# Editing a minibinder against the mL44 DRBM domain

The target is the DRBM domain of human large ribosomal subunit protein mL44.

Target sequence: NPMGLLVEELKKRNVSAPESRLTRQSGGTTALPLYFVGLYCDKKLIAEGPGETVLVAEEEAARVALRKLYG

Starting binder: SSPSGFFPYAIEAFGLASRAEAKMVLKFLIRRVARKGLISRRDAREFVRAVEAGDARKAVSLLLRFGRKYGRKIAKSPQARSFRALVSVARKAH

Predicted starting complex, target first:
């Protein structure tokens, strides 16, 4: 559960729990519609991820955030 | 050849806003395809490295190879749409 792991890691670092927001959907005629979700801590964008659904996009955004924290 | 056309074609094909967004989506798609067991993790990592480097020629070459290597298995999967779209972009750039 990438979101759960992210929340735990942010708590260890005294960072507020992230708020997720749908930031956009892919535009124009597309063979593969995608959603983009941004994760925000204290109104600052910490990561964004795409996905076939909003849930998948949120999970990907959490994975992106984790890669940034551990990279 | 026109491998420099790969990223613009990906932007158009997936309805994306920028080259940076194209790199993000390409990495997501190949990782998700690998996570679902449709291609090997090693192949996925090689493609991710090419995308991160902006190496359009390598990215195209890898996708064409994956299309040949995995074609039958991928065609039977409900998730094959994203992989087929990737290979189609590579064919247009090739």
């Amino acid at each position: 559960n990438p979101m759960g792991l992210l929340v735990e890691e942010l708590k260890k670092r005294n960072v507020s729990a992230p708020e997720s927001r749908l930031t956009r959907q892919s535009g124009g005629t597309t063979a593969l519609p995608l959603y983009f979700v941004g994760l925000y801590c204290d109104k600052k964008l910490i990561a964004e991820g795409p996905g076939e659904t909003v849930l998948v996009a949120e999970e990907e955004a959490a994975r992106v955030a984790l890669r940034k924290l551990y990279g | 050849s026109s491998p420099s056309g790969f990223f613009p074609y990906a932007i158009e094909a997936f309805g994306l806003a920028s080259r940076a967004e194209a790199k993000m989506v390409l990495k997501f798609l190949i990782r998700r395809v690998a996570r679902k067991g449709l291609i090997s993790r090693r192949d996925a990592r090689e493609f991710v490295r090419a995308v991160e480097a902006g190496d359009a020629r390598k990215a195209v070459s890898l996708l064409l190879r994956f299309g040949r290597k995995y074609g039958r298995k991928i065609a039977k999967s409900p998730q094959a749409r994203s992989f087929r779209a990737l290979v189609s972009v590579a064919r247009k750039a090739h």

All structures and binding effects described here are computed predictions, not measurements.

## Design 1: A17E

A17E, in a binder loop, leaves predicted binding essentially unchanged. Alanine only grazes target R24, whereas glutamate lies against it and forms a salt bridge. Binder A13 and F14 gain backbone hydrogen bonds, while binder R31 and R35 lose packing contacts, so the changes may offset each other. The starting binder remains the running best.

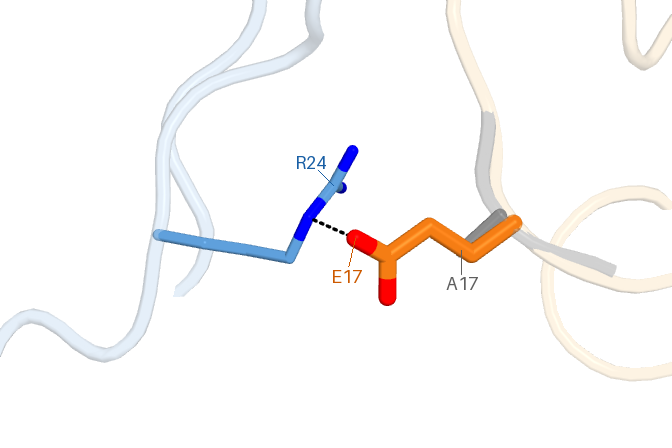
A17E beside target R24, with the old side chain gray, the new one orange and the target blue. These views use one predicted model apiece and draw its polar contacts as dashes; the text goes by what most predictions agree on, which may be fewer bonds.

## Design 2: R32S and R81E

R32S in binder helix 2 and R81E in helix 5 together give a predicted gain. Serine gives up the salt bridge to target E52 and contact with V56. Glutamate loses the hydrogen bond to the target A31 backbone and most contact with L32. These losses do not explain the gain, and this comparison cannot separate the edits. Both enter the running best.

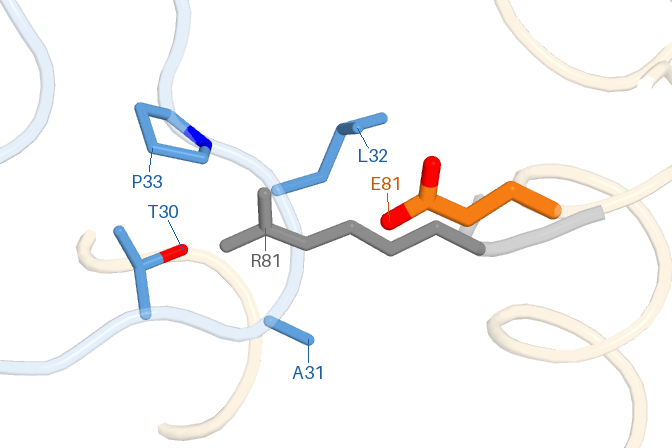
R81E with target T30, A31, L32 and P33.

## Design 3: E21Y, M24Q, R31E and R35M

With E21Y, M24Q, R31E and R35M along helix 2, predicted binding is much weaker. In the running best, binder E21 pairs with target R24, binder M24 covers target F36 and E48 through P50, and the two arginines lie against target R67 and R63. The edited binder cannot be placed reliably. Removing a salt bridge and putting a polar amide on a largely nonpolar patch are plausible causes. None of the edits is kept.

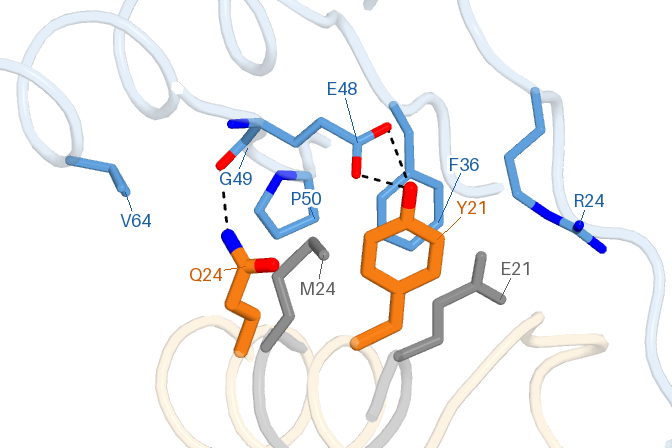
M24Q and E21Y with target R24, F36, E48, G49, P50 and V64.

## Design 4: F14Y, L16Q, V25Y and S82Y

F14Y, L16Q, V25Y and S82Y bring a large predicted loss and are discarded. Beforehand, F14 in binder helix 1 rests on target L32, and V25 in helix 2 nestles among target L34, F36 and P50. Binder L16 and S82 make only glancing contact. No dependable bound arrangement emerges afterward. Tyrosine may be too bulky for the valine's space, though any of the edits could contribute.

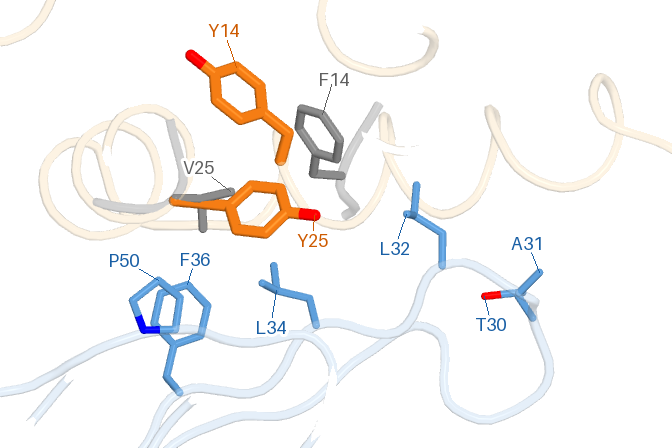
V25Y and F14Y with target T30, A31, L32, L34, F36 and P50.

## Design 5: E21R

Predicted binding is reduced by E21R in helix 2. Arginine still touches target F36 and finds a salt bridge with target E48, but it puts a positive charge beside target R24, the glutamate's former partner. Binder G15 also loses its backbone bond to target G27, and binder M24 leaves target G49 and P50. These costs apparently outweigh new backbone bonds from binder A13 and F14. The running best keeps E21.

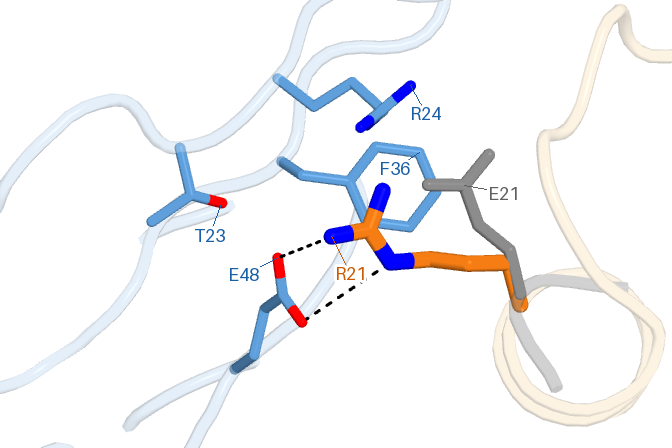
E21R with target T23, R24, F36 and E48.

## Design 6: M24L and V25R

M24L and V25R, neighbors in helix 2, make predicted binding far weaker. The original pair covers the target's strand surface around L34, F36 and P50, and their replacements leave the binder's placement uncertain. A long, charged arginine probably suits this nonpolar patch poorly, although branched leucine may also fit less well than flexible methionine. Neither edit is carried forward.

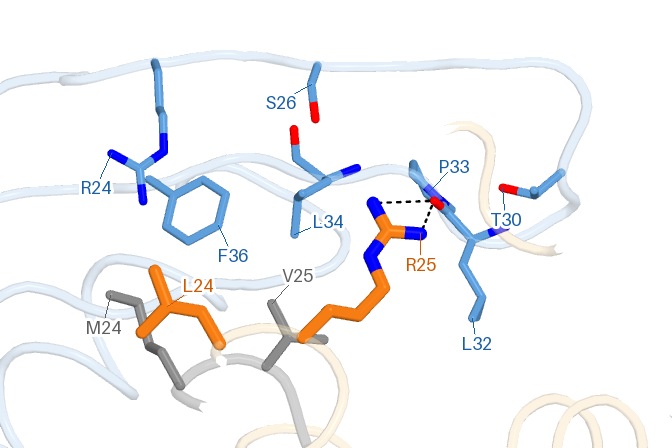
V25R and M24L with target R24, S26, T30, L32, P33, L34 and F36.

## Design 7: E81R

E81R restores the starting residue in helix 5 for a slight predicted gain. Where glutamate only brushes the target loop, arginine lies along target L32 and donates a hydrogen bond to the A31 backbone, which a carboxylate cannot do. This suggests that the gain in design 2 comes from R32S. The new running best differs from the start by that edit alone.

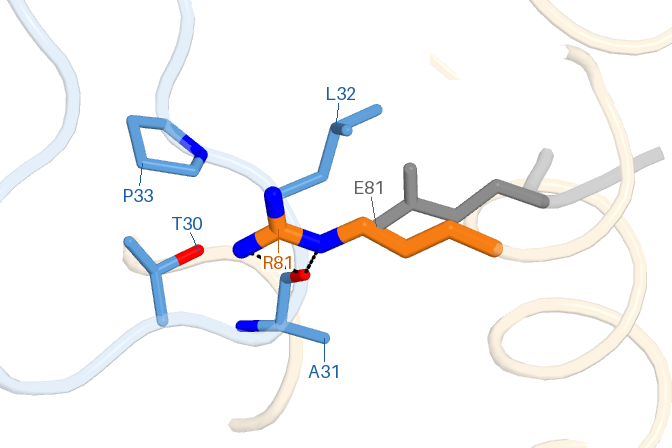
E81R with target T30, A31, L32 and P33.

## Design 8: E52K

With E52K in binder helix 3, predicted binding is about the same. Neither side chain makes lasting contact with the target, which probably explains why reversing the charge matters so little. The edit is not kept.

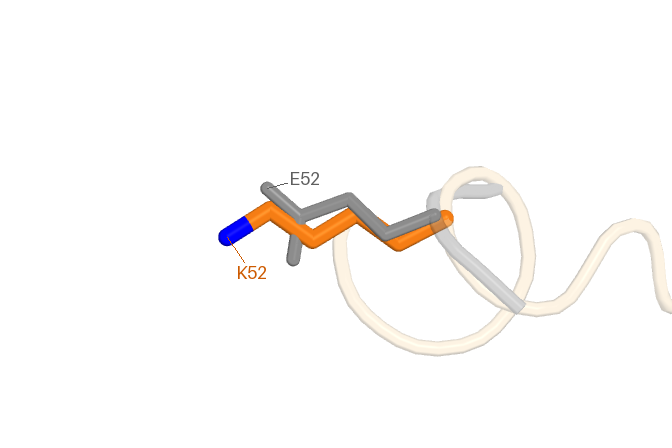
Binder edit E52K, with no target residue near enough to draw.

## Design 9: G15Q, L16Q, R35Y and A85I

Combining G15Q, L16Q, R35Y and A85I produces a large predicted loss. In the running best's loop, the G15 backbone bonds to target R24 and G27, and L16 leans on target F36. Binder R35 meets target R63, while binder A85 skims target A31. The new complex is too uncertain to read contacts from. Losing glycine may disrupt the loop's close approach, but its effect is not isolated here. The running best stands.

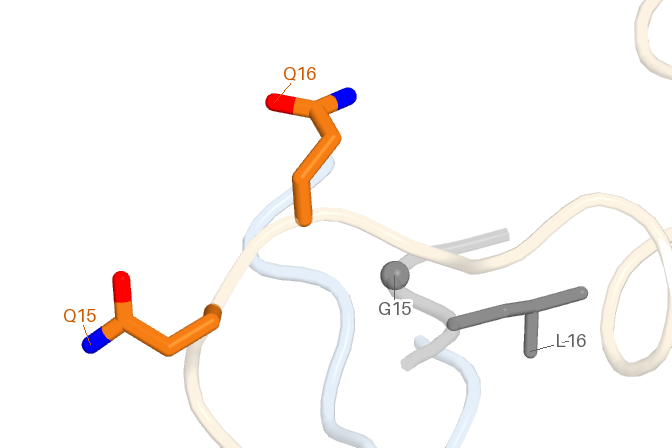
G15Q and L16Q, with the old binder overlaid on the new pose and no target residue near enough to draw.

## Design 10: F28Y

F28Y in helix 2 leaves predicted binding roughly unchanged. The ring keeps its contacts with target P50, G51, V56 and E60 but loses target E52, and binder M24 and L29 shed some packing. The site seems to accept either aromatic ring, with no evident benefit from the hydroxyl. F28 stays.

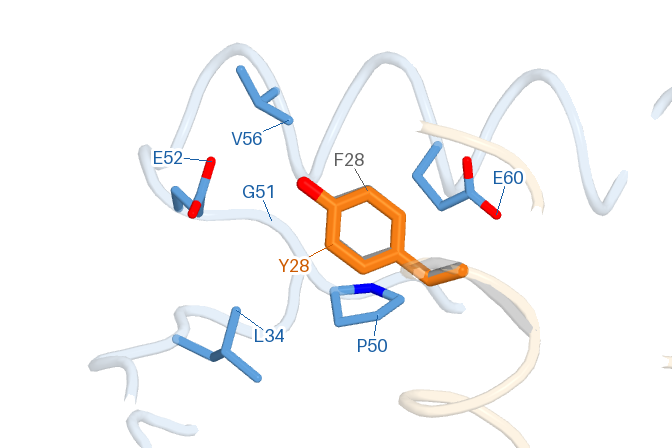
F28Y with target L34, P50, G51, E52, V56 and E60.

## Design 11: G15L

Predicted binding is greatly reduced by the loop edit G15L. The backbone hydrogen bonds to target R24 and G27 disappear, and the binder shifts. Its A13 and F14 lose their hold on target A31 and L32, while its S1 and P3 move against that target loop. Glycine's small size and backbone freedom probably permit a fit that leucine cannot match, which could also account for design 9. G15 is retained.

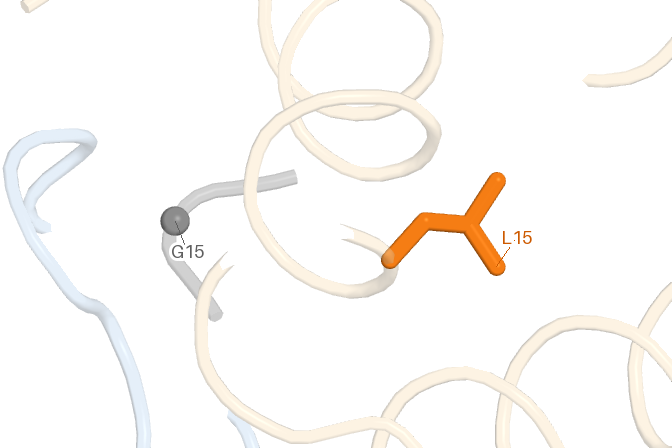
G15L, with the old binder overlaid on the new pose and no target residue near enough to draw.

## Design 12: A17E, K27E, L29F and S32R

With A17E in the loop and K27E, L29F and S32R in helix 2, predicted binding is improved. Binder E17 turns a marginal contact with target R24 into a salt bridge. The larger F29 reaches target L34 as well as L32, and binder R32 regains its salt bridge to target E52, which binder F28 no longer touches. Position 27 has no persistent target contact before or after.

All four edits enter the running best. A17E alone is neutral in design 1, and the earlier comparisons favor serine at binder position 32, so broader nonpolar packing by F29 is a plausible contributor. No design tests it alone, however, and the edits may work jointly.

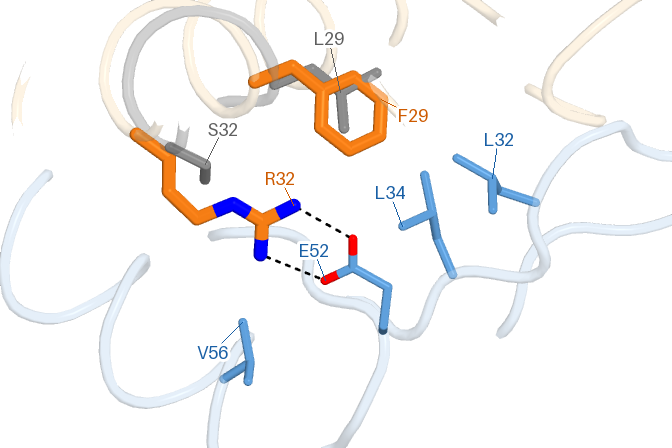
L29F and S32R with target L32, L34, E52 and V56.

## Design 13: A13L

A13L in helix 1 yields no clear predicted gain or loss. Leucine keeps the backbone hydrogen bond to target T30 and adds packing there, but the bond to target A31 is lost. Binder F14 and R81 gain contacts as binder F29 leaves target L32. The exchange appears even, and A13 stays.

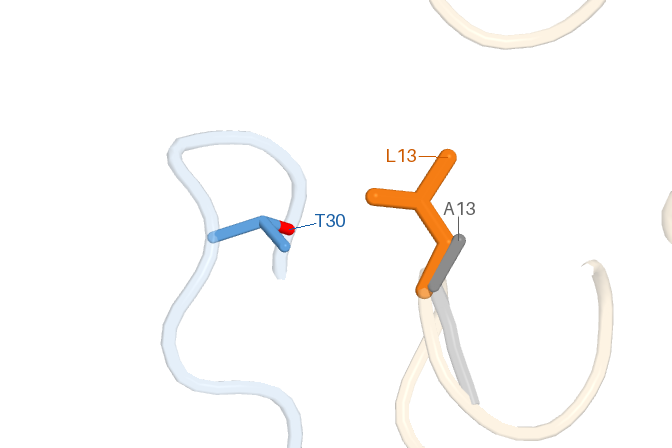
A13L beside target T30.

## Design 14: E17R, L26A, Q79H and R81E

After E17R, L26A, Q79H and R81E, predicted binding is about unchanged. Binder R17 still lies against target R24, with like charges replacing the salt bridge. Binder E81 touches target L32 but lacks the bond to A31. Binder positions 26 and 79 form no stable target contact in either version. Unless the edits compensate for each other, the lost polar interactions seem to contribute little. The running best is retained.

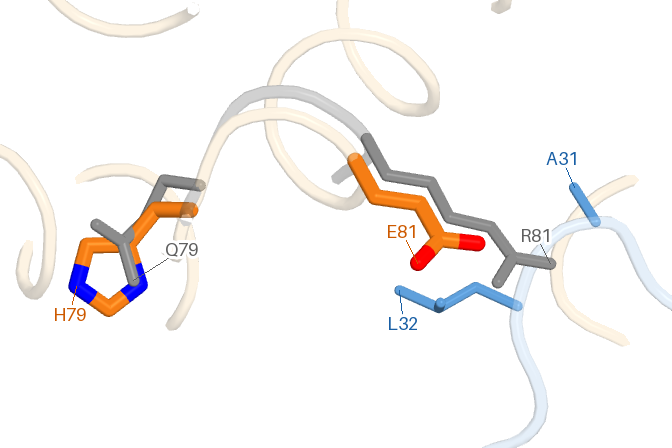
R81E and Q79H with target A31 and L32.

## The final binder

Design 12 is the best overall. Its net edits are A17E, K27E and L29F, its interface is modelled with confidence, and its predicted binding is much stronger than that of the start.

Final binder: SSPSGFFPYAIEAFGLESRAEAKMVLEFFIRRVARKGLISRRDAREFVRAVEAGDARKAVSLLLRFGRKYGRKIAKSPQARSFRALVSVARKAH

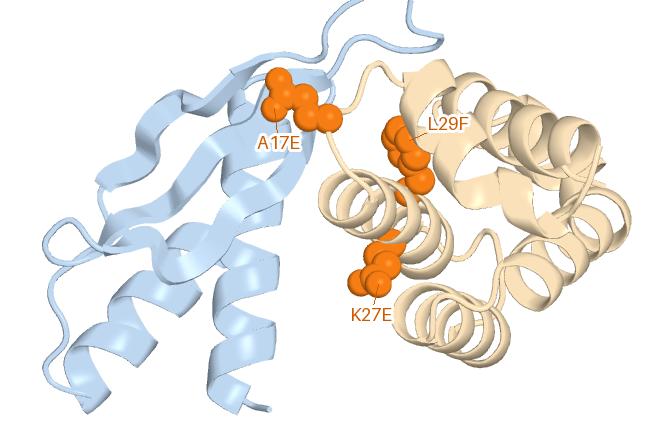
The final complex, with the target pale blue, the binder pale orange and side chains that differ from the start as orange spheres.

## What this target wants from a binder

The predictions favor a nonpolar face on binder helix 2: methionine at 24, compact valine at 25 and aromatic rings at 28 and 29. Together with binder F14 and L16, these cover target L32, L34, F36, P50 and V56. They also favor glycine at binder position 15, where the backbone meets the target loop, and glutamate at 21, opposite target R24.

Arginine at binder position 81 offers a slight predicted benefit, charge at 17 and 52 seems to matter little, and the evidence at 32 is mixed. The predictions argue against a bulky residue at binder position 15 or a positive charge at 21. Large or charged side chains at 25 also look unfavorable, though that inference rests on combined edits.